# Replacements in a minibinder against UPF0301 protein Nmul_A2478

The target was UPF0301 protein Nmul_A2478 from Pseudomonadota.

Target sequence: MQSVDLTHHFLIAMPAMTDPFFAKTLTYICEHSDQGALGLVVNRPIDLTLKDLLDQLDISSDDQLTRRFPIMFGGPIQLDRGFVLHQPVGEWQSTMAVNDDVGLTTSLDILRAIANGESPRQLLVALGYSGWAPGQIEHELSRNAWLTVPASPAIIFELPAEERLTAAMRLLGVDFSSLSDEVGHA

Starting binder: MSRIRVPDSFVRRVLVRQARRKIRRASERGLLSEEERREALEIARRFEENGSLERAFFRVLDELSLQ

Folding the sequences together gives this model.
Amino acid sequence: MQSVDLTHHFLIAMPAMTDPFFAKTLTYICEHSDQGALGLVVNRPIDLTLKDLLDQLDISSDDQLTRRFPIMFGGPIQLDRGFVLHQPVGEWQSTMAVNDDVGLTTSLDILRAIANGESPRQLLVALGYSGWAPGQIEHELSRNAWLTVPASPAIIFELPAEERLTAAMRLLGVDFSSLSDEVGHA
Amino acid sequence: MSRIRVPDSFVRRVLVRQARRKIRRASERGLLSEEERREALEIARRFEENGSLERAFFRVLDELSLQ
């Protein structure tokens, strides 16, 4: 058995990844074990705000922030289901602690809390998720489909979606360190 | 416990609205032939109707997002 724990890591799609669901994506792994993995794409907004989602669910909100809060495409599986990443971990009905810092919640109570002005300090909301069968993510890594890096919550929660992939690449140091190592022309 | 769930058709309508906007902009910039525009719109229509052509639809979104 070969086991790597990618929980709380980013998967960075390699340029040759041409699958339309994953090309140019940054994926956050919420859980990784011998049973497989669950992740959310964090850099593909859809044309939907949190206010629009709350309206669809018949949850009234006076909070102005929901009108501008984008919803992410989290992955191709169960596009009809919502997933909330948040800090702090919290204790909503379905909350799974990703680690001591980040929680994942899929129960309606977190959305009702947000609508009622009781939002977590940081949040990302997605529709759909990405799943890997046991052994699948390890196999894809062996084929160089992804680069991996320990996640930075600031990239998820504090940057605009279009900046997240580049920021994650910089965590690896590949953009500048590797090019600087090409000082052969010096 | 009540989960966050929306109708599949709601999600498809949102995604197709986004795709139609991108197809229009690409066409206005001369980036699509009339045949390519018609094909992309037909893929979007079928995806909206019943979810068919899902991978083709997301390819349309991905290619137009690169602009």

All structures and effects on binding were computed predictions, not measurements.

## I4L and F10L

Binder I4 formed backbone hydrogen bonds with target G82 and T106 and nestled against S107, L108 and L111, while binder F10 rested on target L48 and Q56. The predicted interaction suffered badly. The mutant could not be placed reliably, leaving the fault unassigned, and the starting design remained the current lead.

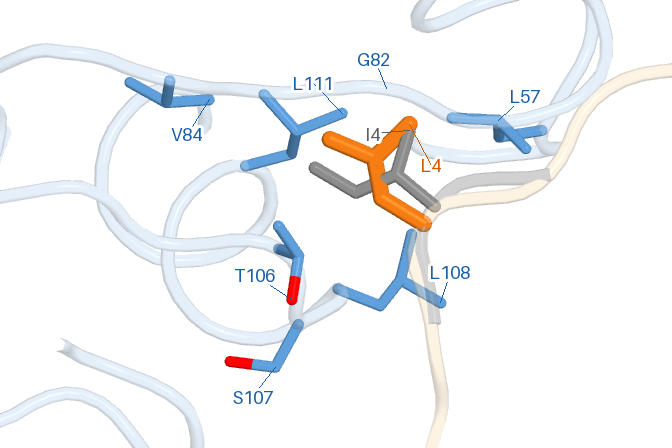
I4L near target G82, T106, L108 and L111, with the old side chain gray, the new one orange and target residues blue. These views use one predicted model apiece and draw its polar contacts as dashes; some don't hold up in repeat predictions, and the text doesn't count them.

## V14R and R55Y

Binder V14 touched target D47 and L48; binder R55 paired with target D19 and lay against F21. With these replacements, binding would probably be compromised. R14 gained a salt bridge to target D52, but Y55 touched only P20, and binder E54 lost target F21. Those losses may have outweighed the new bridge.

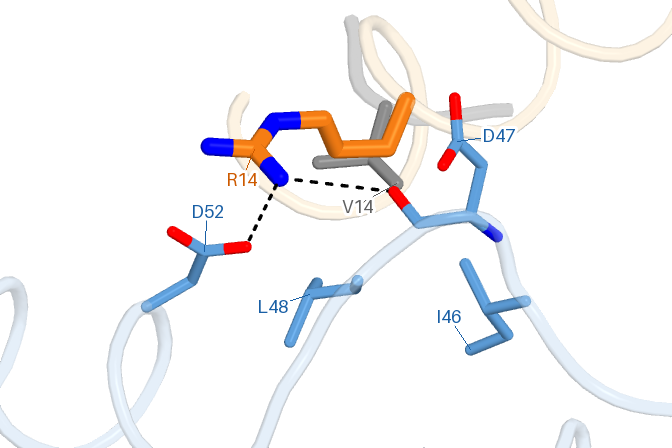
V14R near target D47, L48 and D52.

## R21Y and R59T

Binder R21 formed a salt bridge with target D47, and binder R59 grazed target P20. The mutant was predicted to be a much weaker binder. Y21 found no lasting partner, T59 still only grazed P20, and binder E54 lost target F21. Removing a positive charge beside D47 was a plausible cause.

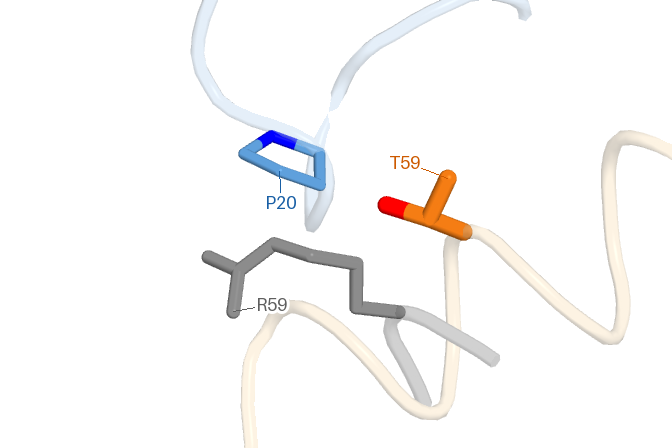
R59T near target P20.

## R17Y and E54R

Binder R17 held target D47 through a salt bridge and a hydrogen bond to its backbone; binder E54 leaned on target F21. For predicted binding, the pair was detrimental. Y17 hardly reached D47, while R54 traded F21 for a hydrogen bond to the backbone of target P76, apparently too little compensation.

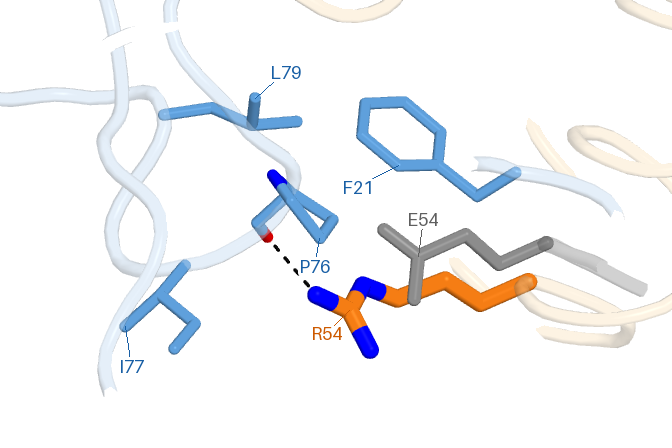
E54R near target F21 and P76.

## I4F, F10Y and F58G

Binder I4 sat by target L108 and L111, F10 by target L48 and Q56, and F58 against target F21 and F73. This form was predicted to grip far less tightly. No dependable bound arrangement emerged. Crowding at position 4 or losing the ring at 58 could have been responsible, as could glycine destabilizing the third helix.

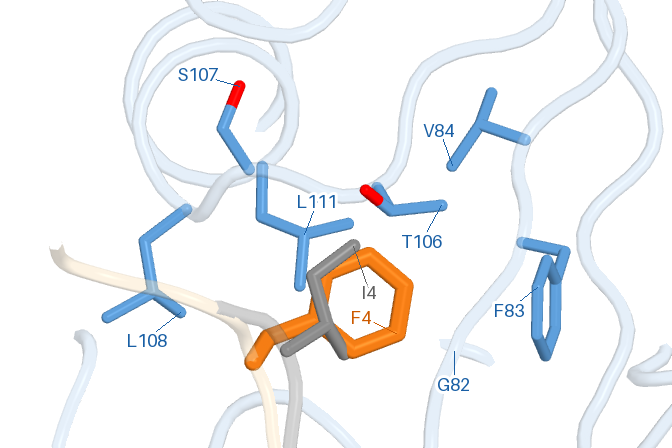
I4F near target G82, T106, L108 and L111.

## S2Y and R59Q

Binder S2 touched target L108 and shared a backbone hydrogen bond with it; binder R59 skimmed target P20. The modelled interaction suffered. Y2 kept only the hydrogen bond, while Q59 settled against P20. These small shifts did not clearly explain the decline.

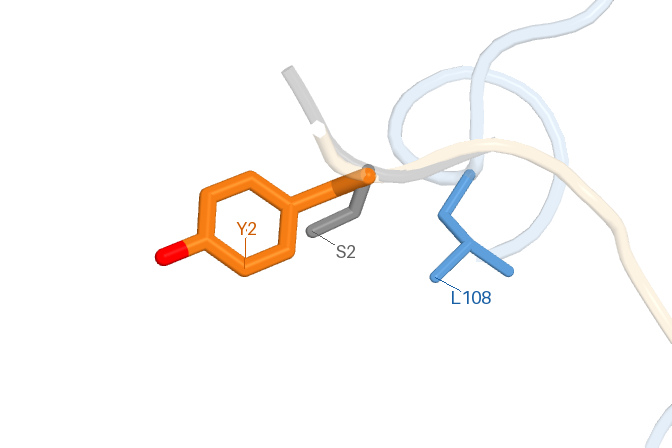
S2Y near target L108.

## I4L, R21V and D62G

Binder I4 fitted among target G82, T106, S107, L108 and L111, while binder R21 and D62 formed salt bridges with target D47 and R44, respectively. Binding would probably be compromised by this combination. L4 kept its backbone bonds but packed against only G82 and L111, and both salt bridges vanished. Any of these losses could have mattered, although leucine at position 4 evidently still allowed docking.

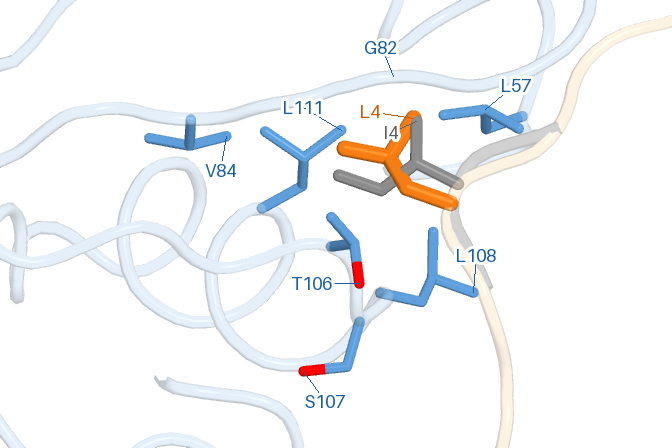
I4L near target G82, T106, L108 and L111.

## R3L, V14K and E54I

Binder R3 hydrogen-bonded to target T106, V14 touched target D47 and L48, and E54 met target F21. The mutant became a weaker binder in the prediction. L3 touched T106 without the hydrogen bond, K14 retained only L48, and I54 stayed on F21. Binder D62 also lost its bridge to target R44, so reduced polar pairing was a possible cause.

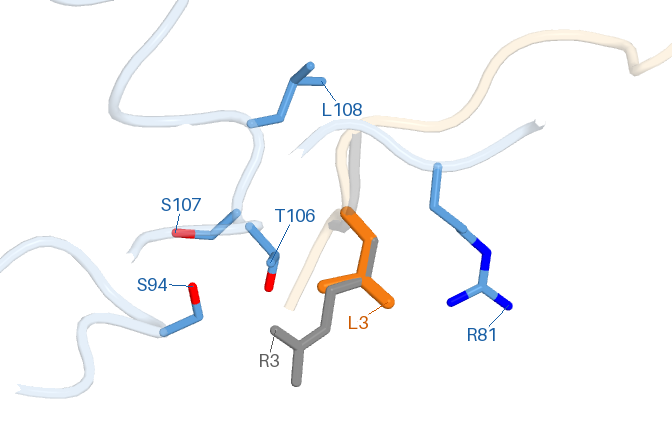
R3L near target R81 and T106.

## R17M and Q18K

Binder R17 and Q18 both hydrogen-bonded to the backbone of target D47; R17 also paired with its charge, and Q18 touched target I46. The replacements were detrimental to computed binding. M17 had no stable contact, and K18 merely rested against D47. A nearby positive charge apparently could not substitute for well-placed hydrogen bonds.

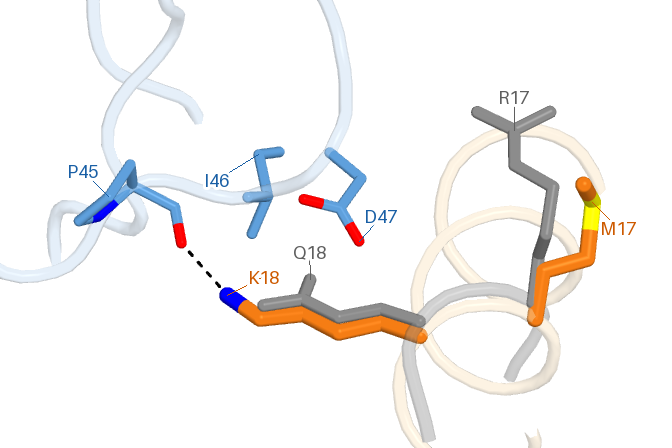
Q18K and R17M near target P45, I46 and D47.

## M1A and V14S

Binder M1 lay across target Q93, S94 and S107, and binder V14 against target D47 and L48. This form was expected to grip about as tightly, and the starting design remained the current lead. A1 kept only Q93. S14 retained L48 and hydrogen-bonded to the D47 backbone as binder Q18 lost that bond, while binder D62 gained a bridge to target K24. Gains and losses may have cancelled.

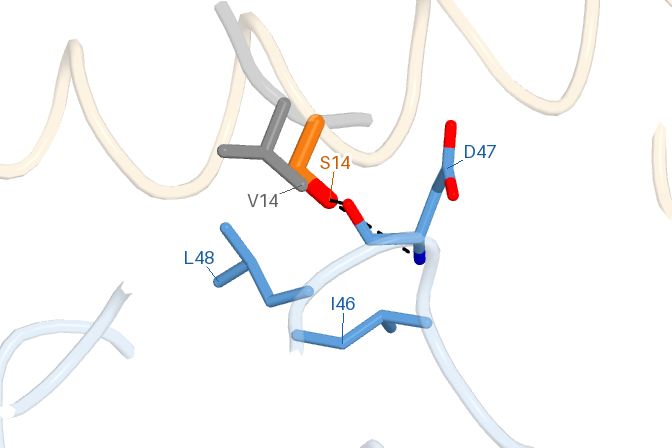
V14S near target D47 and L48.

## I4A, V14A and R59Q

Binder I4 packed beside target L108 and L111, V14 touched target D47 and L48, and R59 brushed target P20. The predicted interaction suffered severely, and the binder had no reliable placement. Since a small residue had been tolerated at 14 and a Q59 mutant had still docked, suspicion fell mainly on the hydrophobic bulk removed at position 4.

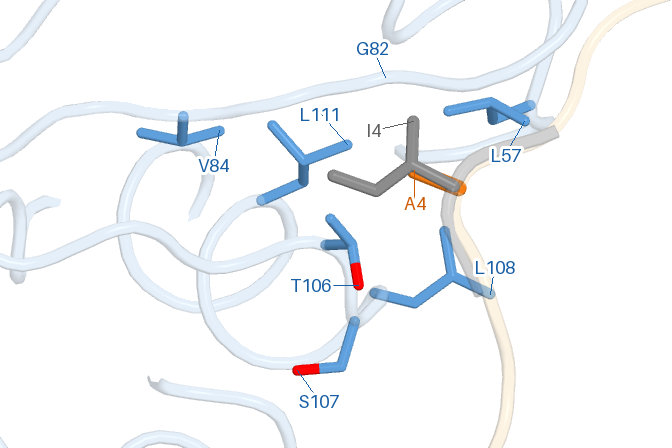
I4A near target T106, L108 and L111.

## D8Y and F10Y

Binder D8 sat close to the like charge of target D80, and binder F10 rested on target L48 and Q56. Binding would probably be improved by this pair, and the mutant became the current lead. Y8 lay against target L79, while Y10 preserved the old contacts. Exchanging repulsion for hydrophobic packing was the likeliest explanation, though neither replacement was tested alone.

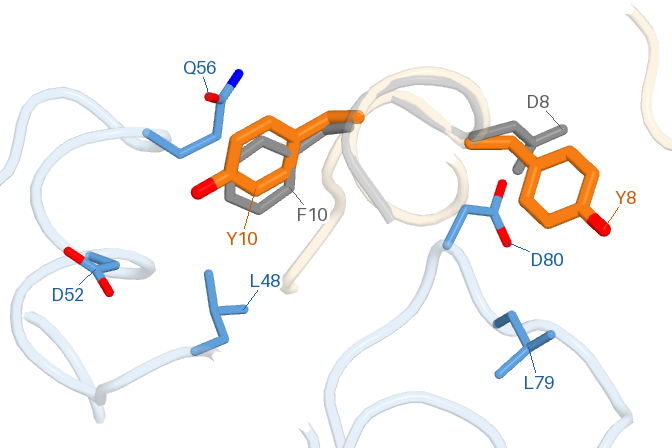
F10Y and D8Y near target L48, Q56, L79 and D80.

## R3E, E54V and L66D

Binder R3 hydrogen-bonded to target T106, E54 touched target F21, and L66 touched target K24. The mutant was predicted to be a tighter binder, and all three replacements entered the current lead. E3 kept a hydrogen bond to T106 and paired with target R81, while binder R5 gained a bridge to target D80. V54 stayed on F21, and D66 made no persistent contact. Better charge matching and a nonpolar neighbor for F21 may both have helped.

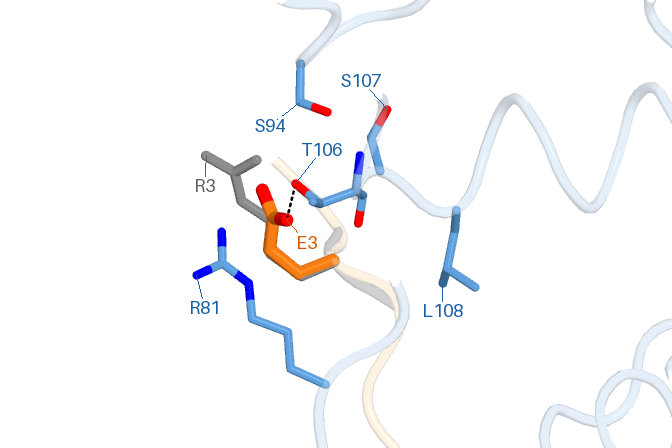
R3E near target R81 and T106.

## S2E and D62H

Binder S2 contacted target L108, including through a backbone hydrogen bond, and binder D62 paired with target R44. For predicted binding, the replacements were beneficial, and both joined the current lead. E2 kept L108 and added a salt bridge to target R112. H62 gave up its charge pair but packed against target R44 and F73 and hydrogen-bonded to the P20 backbone. Either set of new contacts could have supplied the gain.

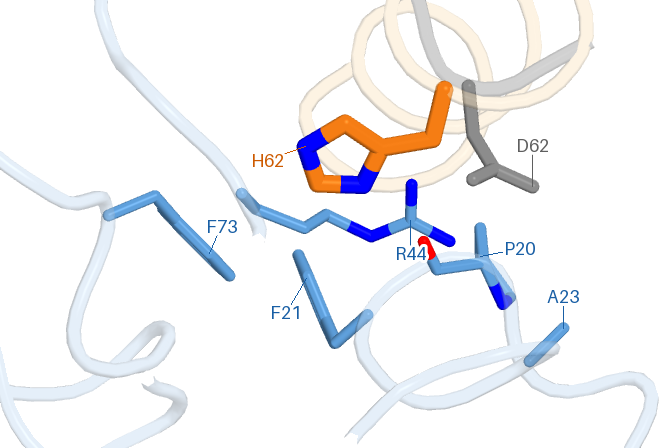
D62H near target P20, R44 and F73.

## R5Y, R46Y and F47L

Binder R5 paired with target D80 and lay against the like-charged R81; binder R46 and F47, in the second helix, had no regular target contacts. This form was predicted to grip much less tightly. Y5 touched D80 and R81 without a salt bridge, and binder H62 lost its hold on target P20 and R44. Positions 46 and 47 stayed off the interface, but their replacement might have disturbed the binder's fold.

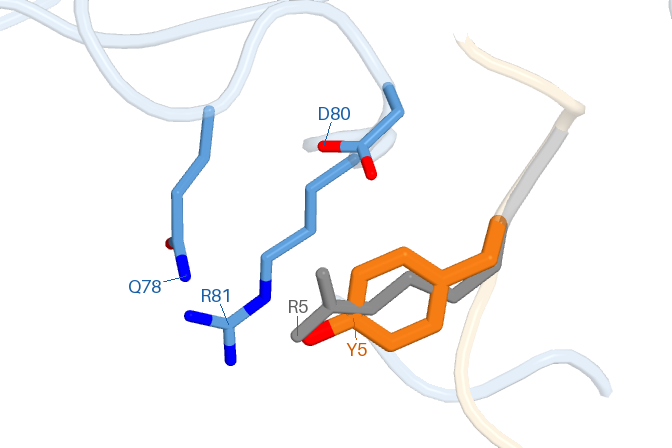
R5Y near target D80 and R81.

## E2K and R55K

Binder E2 contacted target L108 and paired with R112; binder R55 paired with target D19 and touched P20 and F21. The predicted interaction was essentially unaffected, and the current lead was kept. K55 reproduced the arginine's contacts, while K2 retained L108 but faced R112 with a like charge. This suggested that the R112 bridge was dispensable and that D62H may have driven the earlier gain.

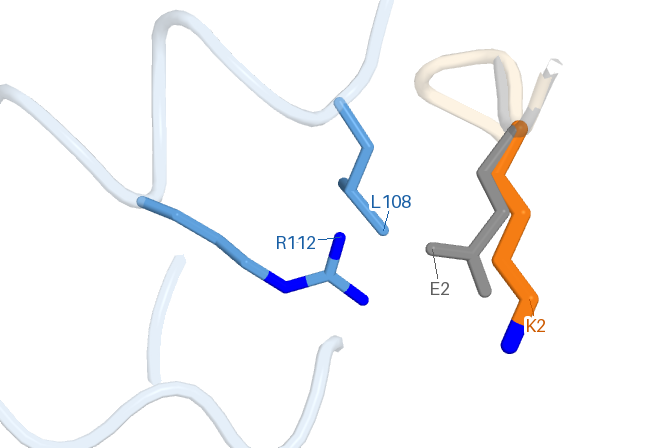
E2K near target L108 and R112.

## The final design

The best design carried S2E, R3E, D8Y, F10Y, E54V, D62H and L66D. It was predicted to bind far better than the start, with a confidently modelled interface.

Final binder: MEEIRVPYSYVRRVLVRQARRKIRRASERGLLSEEERREALEIARRFEENGSLVRAFFRVLHELSDQ

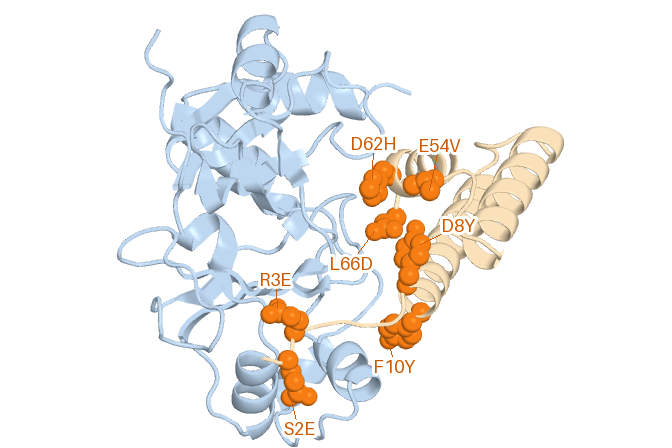
The final complex, with the target pale blue, the binder pale orange and side chains differing from the start as orange spheres.

## What this target wants

The predictions favored an N-terminal segment whose backbone, at binder positions 2, 4 and 6, hydrogen-bonded to target L108, G82, T106 and D80. Isoleucine suited position 4, beside target L108 and L111; every mutant replacing it fared worse, though always alongside other changes. The favored designs had glutamate at 3 near target T106 and arginine at 5 near target D80. Position 2 accepted either charge.

In the first helix, the predictions favored tyrosine over aspartate at 8, beside target L79 and D80, and an aromatic ring at 10, against target L48 and Q56. Position 14 did best with valine or serine. Binder R17, Q18 and R21 supplied hydrogen bonds and positive charge around target D47.

In the third helix, they favored valine at 54 and phenylalanine at 58 against target F21, arginine or lysine at 55 for target D19, and histidine at 62 among target P20, R44 and F73. They argued against stripping the partners of D47, placing acid beside D80, or shrinking positions 4 and 58.